# Designing a minibinder for the copper chaperone PCu(A)C

This site on PCu(A)C, a copper chaperone from Pseudomonadota, poses a mixed chemical problem. Methionines and small residues lie among charged side chains and exposed backbone, so a binder has to cover nonpolar surface while leaving polar groups with hydrogen-bond partners.

Target sequence: MLRKVLTAALMAMSVNLPTLAADADQIDVLNPHVRAVPPTAAASAAFMVLNNRGDATALIGAQADVAAVTELHTHIHDQGIMRMRPVKRIPIPAHGKVELKPGGYHIMLIKLKKPLNPGNQVHLTLTFQDGSTKQLSIPVKMIHTGMKHHPMGQPMAH

Starting minibinder, 63 residues: QEPEASYTFVDKNGKKRTFAMPERVKRIIEEAIAKLSPEEQQRVRVEILETFYPNANLKIVLQ

Co-folded model of the target and the binder:
């Protein structure tokens, strides 16, 4: 009798809470991509924008099929030295966004198992603060950093 | 508190740039390229650093 009453009370408490969407369900992943690198590079990165429609959370982990090790990293600019360091979490503000980009936060892919050529897909699993996950299939792209092959007012010569 | 290692490069403007990372990360990179020619090793190092840093178009001339 008492055990049945305690079970019902616990279920009632669970029912009385607002239905909370998992953190992952409130995150939109915008422009996700991995930089193309030759297999001899051994490392690359995933970049994206994480747009949060919900309460504050964090990215606490990532795993990619193409890498033996996946880490969250940040950059620190220390008197002319650019440092990357692992972090345990990347905060995502309530009703806000965080950008994973070169020179900032990024998902580092380490000990690559295969070539990352443009047009390939990487299967990436993101883990958020509440333990919820989001699975992505994201393209490998050439990063066009600092490239100006198409000056303003001039068509591309194909 | 991991040990750090670094690469030092000359950028396209002739400025010396230092990029620090955990020593284990640099070791993984160097092991992967060990059998390449010195010229190919430098190209891969630049390509990796351009992945992580906004100053693309580092010169191949490395130290």

The starting binder pairs its second strand with the backbone of target M82 and M84 and lays two helices across the neighbouring surface. All structures and effects here come from comparing computed models, not from measurement. Each mutant is made from the current lead, the best design so far, and mutations always refer to the binder.

## 1. A32G

The predicted outcome of A32G is improved engagement of the target. In the binder's first helix, A32 rests against target A42, whereas glycine only grazes target T40. Elsewhere, binder E47 gains a salt bridge to target R35. Removing the methyl may let the helices settle differently against this loop. The mutant becomes the current lead.

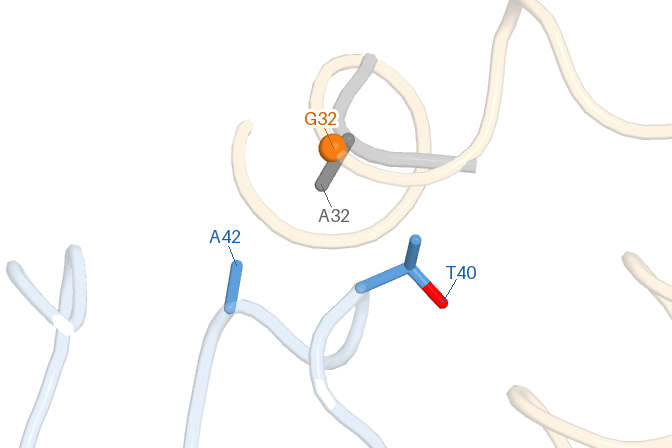
A32G near target T40 and A42, with the old side chain gray, the new one orange and target residues blue. These views use one predicted model apiece and draw its polar contacts as dashes; a bond that most other predictions lack is treated as absent in the text.

## 2. R24H

R24H looks like a worse binder than the current lead in the prediction. This first-helix arginine forms a salt bridge with target E71, which histidine reduces to a hydrogen bond. A shorter, mostly neutral side chain probably suits the carboxylate less well.

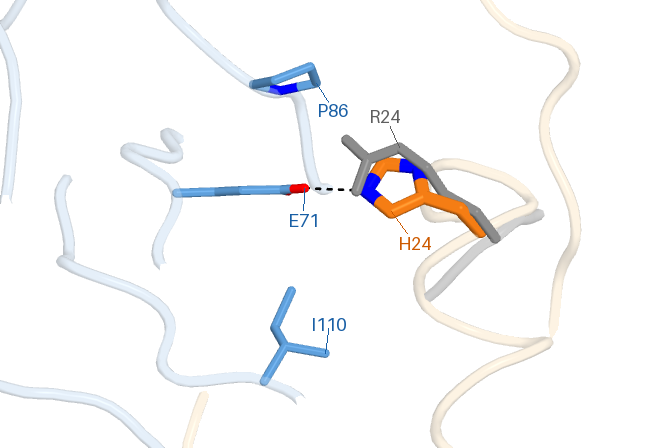
R24H with target E71, P86 and I110.

## 3. F19I

F19I is expected to leave binding about unchanged. On the binder's second strand, isoleucine keeps the contact with target M82 and adds M84. Binder E50 gains a salt bridge to target R35, but binder F52 and Y53 lose contacts with target H75. Gains and losses may cancel, and F19 stays.

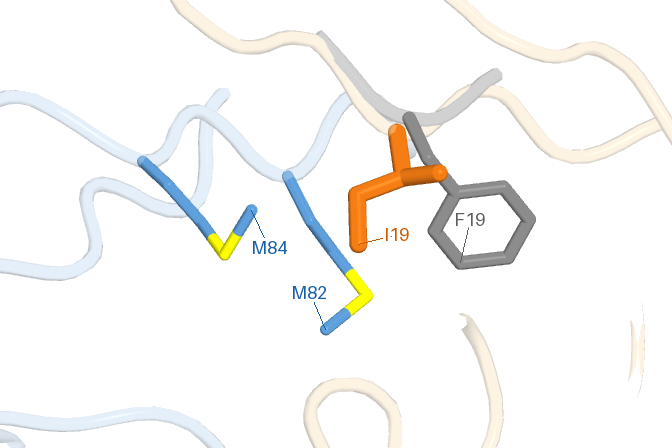
F19I with target M82 and M84.

## 4. M21Y/F52S

M21Y/F52S shows far poorer predicted binding. In the current lead, second-strand M21 touches target M84, while second-helix F52 nestles among target S44, A45, M84, H106 and M108. The mutant cannot be placed reliably. Losing that ring is a plausible cause, though the two mutations are not separated.

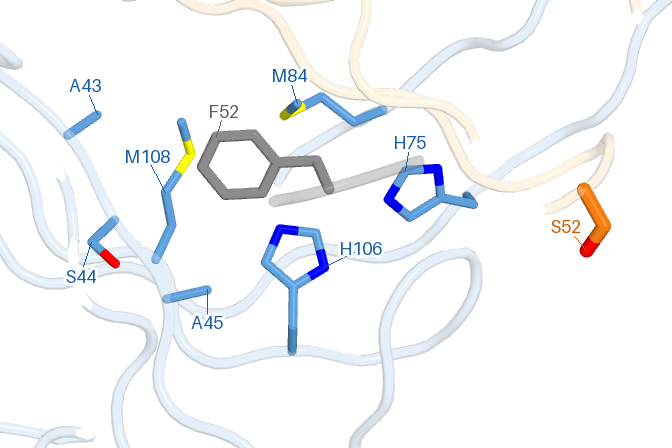
F52S laid onto the earlier pose, with target S44, A45, M84, H106 and M108.

## 5. V25F

V25F makes the modelled design bind worse. The first-helix valine contacts target M108, but phenylalanine meets target M84 instead, and binder M21 loses its own contact there. The ring may be crowding out a neighbour.

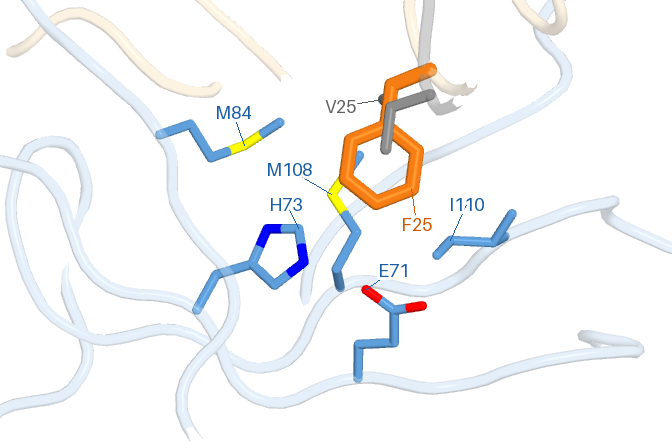
V25F with target M84, M108 and I110.

## 6. R24Q

The computed outcome of R24Q is a large loss of engagement. The salt bridge to target E71 disappears, glutamine finds no lasting partner, and binder M21 comes off target M84. Together with the milder loss for histidine, this suggests that both charge and reach matter.

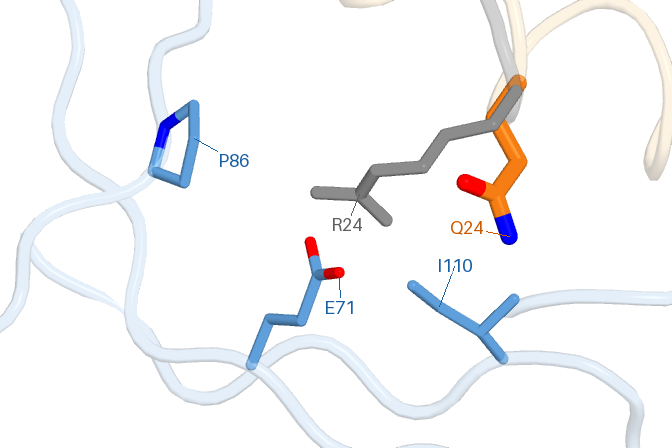
R24Q with target E71, P86 and I110.

## 7. A20Q/M21Y/F52Y

As modelled, A20Q/M21Y/F52Y looks like a far worse binder than the current lead. Binder Q20 keeps the strand pairing and adds a hydrogen bond to target R83, and Y21 still touches target M84. Binder Y52 stays in its pocket, gaining a hydrogen bond to the backbone of target S44 but losing one to H75. Binder E47 loses its salt bridge to target R35. These modest changes do not readily explain so large a drop.

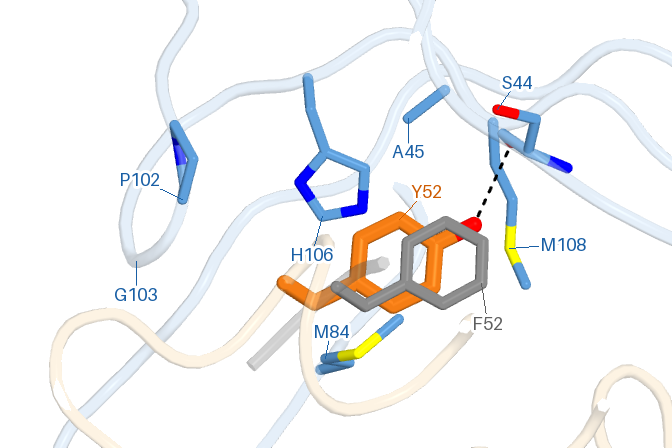
F52Y with target S44, A45, M84, H106 and M108.

## 8. E47Y/F52K

The expectation is that E47Y/F52K greatly weakens binding. In the second helix, Y47 trades the salt bridge with target R35 for packing against R35, V37 and other target residues. Binder K52 still reaches target M84 and M108 but gives up S44, A45 and H106. Burying a charge is probably costly, although either mutation could contribute.

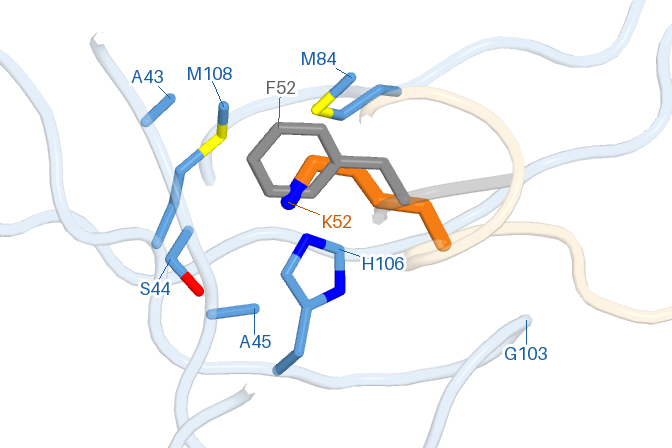
F52K with target S44, A45, M84, H106 and M108.

## 9. E4H/T51V

E4H/T51V shows better predicted binding. On the first strand, H4 replaces salt bridges to target R83 and R85 with a hydrogen bond and packing against R83. On the second helix, V51 drops threonine's hydrogen bond to target R35, stays against target R35, S44 and F47, and adds A45. Valine may suit this partly nonpolar patch, but neither mutation is tested alone. Both are carried forward, even though binder E47 loses its salt bridge.

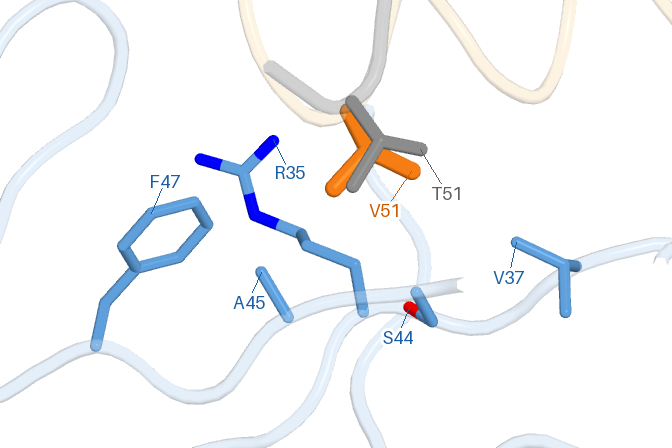
T51V with target R35, S44, A45 and F47.

## 10. E47R/L49V/V51T

E47R/L49V/V51T makes little difference to computed binding. In the second helix, R47 keeps the contact with target P38 and adds V37 and the backbone of A36, while binder position 49 has no stable partner before or after. Binder T51 loses target A45 and F47. The changes may offset each other or each be small, and the current lead stands.

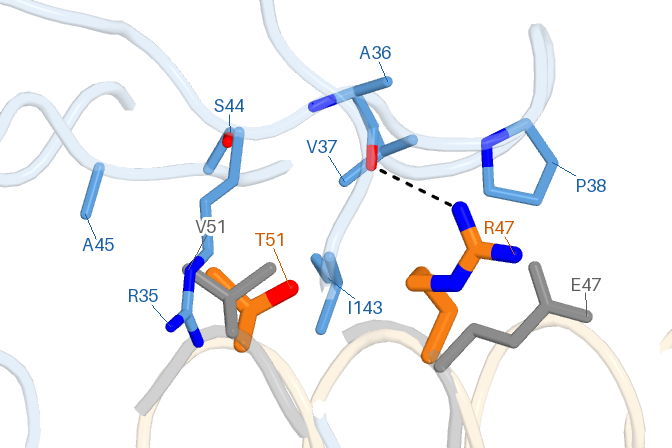
V51T and E47R with target R35, A36, V37, P38, S44 and A45.

## 11. F52Y

The predicted outcome of F52Y alone is essentially no change. The ring keeps its packing, and tyrosine adds a hydrogen bond to the backbone of target S44, perhaps just repaying the cost of removing water from its hydroxyl. This points toward A20Q or M21Y as the trouble in mutant 7, although the background differs. F52 is retained.

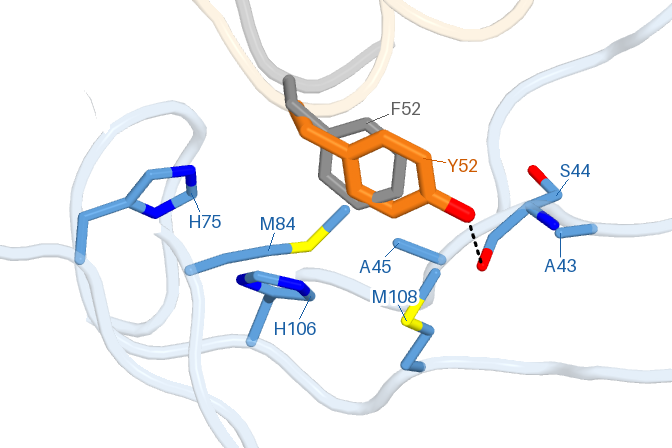
F52Y with target S44, A45, M84, H106 and M108.

## 12. T18L/A20W/F52L

T18L/A20W/F52L looks like a worse binder in the models. The strand pairing survives, with W20 touching target I81 in place of binder T18, but binder H4 loses its hold on target R83. Binder L52 keeps target M84 and M108 but misses A45 and H106. An underfilled pocket or crowding by tryptophan could be responsible.

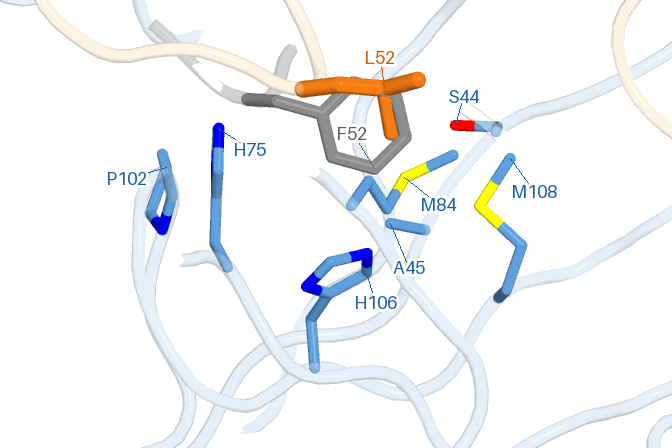
F52L with target A45, M84, H106 and M108.

## 13. F52K

F52K alone is expected to weaken binding severely. Where phenylalanine sits against target A45, M84, H106 and M108, the lysine mutant yields no trustworthy arrangement. Since tyrosine is tolerated, the pocket appears to prefer an aromatic ring to a flexible, charged chain.

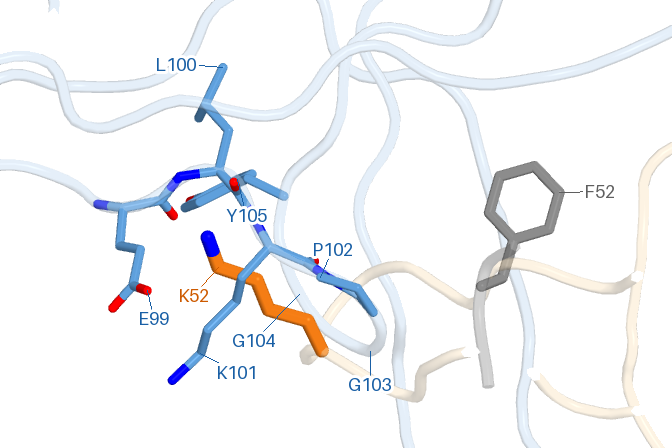
F52K laid onto the earlier pose, with target residues E99 through Y105.

## 14. F19H/M21I/R24E

F19H/M21I/R24E shows far poorer computed binding. In the current lead, these positions meet target M82, M84 and E71 respectively, but the mutant's placement is too uncertain to assign contacts. Repulsion between binder E24 and target E71 would fit the other mutations at position 24, though the strand changes may also hurt.

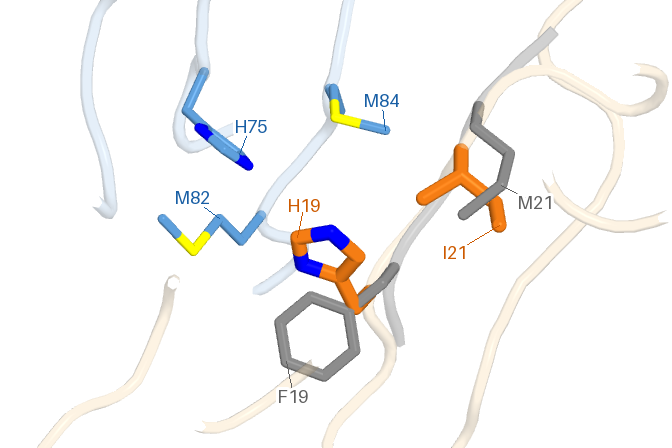
F19H and M21I with target H75, M82 and M84.

## 15. R17Q/V25I/L49F

R17Q/V25I/L49F makes the modelled design bind better. Binder V25 only skims target M108 and I110 in the current lead, while isoleucine packs against both. Binder F49 now brushes target M84, and second-strand position 17 has no lasting contact either way. Isoleucine may fill a gap that phenylalanine fits poorly, but its share of the gain is not isolated. All three mutations are carried forward.

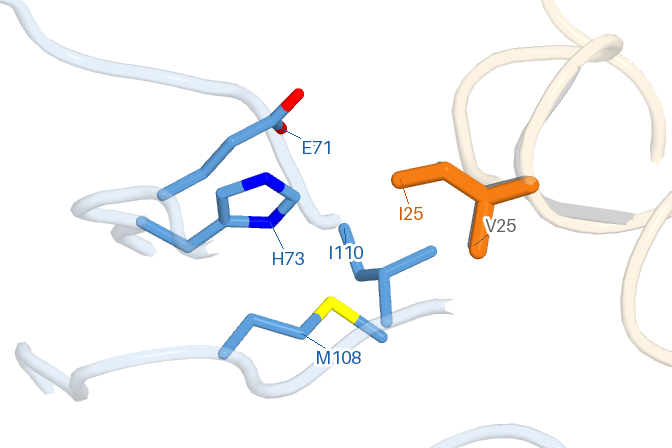
V25I with target E71, H73, M108 and I110.

## 16. E47D/I48R

The predicted outcome of E47D/I48R is a large loss of engagement. Second-helix E47 and I48 lie against target P38 and A41 respectively. In the mutant, the binder shifts, D47 only grazes target M147, and R48 has no stable partner. Replacing a nonpolar contact with a charge may unseat the helix, though D47 could contribute.

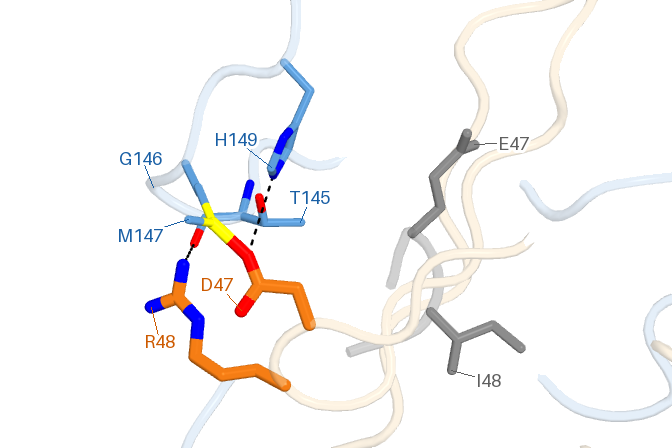
I48R and E47D, with the old binder laid onto the new pose, near target T145, G146, M147 and H149.

## What this target wants from a binder

The best design is mutant 15, which carries E4H/R17Q/V25I/A32G/L49F/T51V. Its interface is modelled with confidence, and it is predicted to bind far better than the start.

Final sequence: QEPHASYTFVDKNGKKQTFAMPERIKRIIEEGIAKLSPEEQQRVRVEIFEVFYPNANLKIVLQ

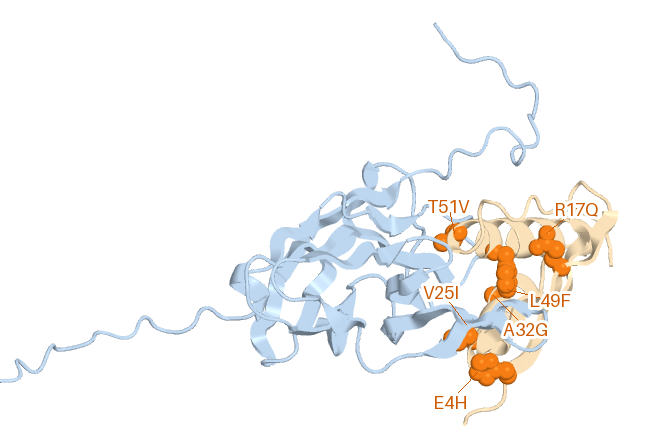
The final complex, with the target pale blue, the binder pale orange and side chains that differ from the start as orange spheres.

The predictions favor an aromatic residue, phenylalanine or tyrosine, at binder position 52, in the pocket formed by target A45, M84, H106 and M108. They also favor arginine at binder position 24, opposite target E71. Every lead keeps the backbone pairing of binder A20 with target M82 and M84.

Around these anchors, the models prefer glycine at binder position 32 and, on evidence from combined mutations only, histidine at 4 and branched nonpolar residues at 25, 48 and 51. They argue against lysine at 52, phenylalanine at 25 and losing the positive charge at 24. Less directly, they also disfavor smaller residues at 52, extra bulk at 20 or 21, and arginine at 48.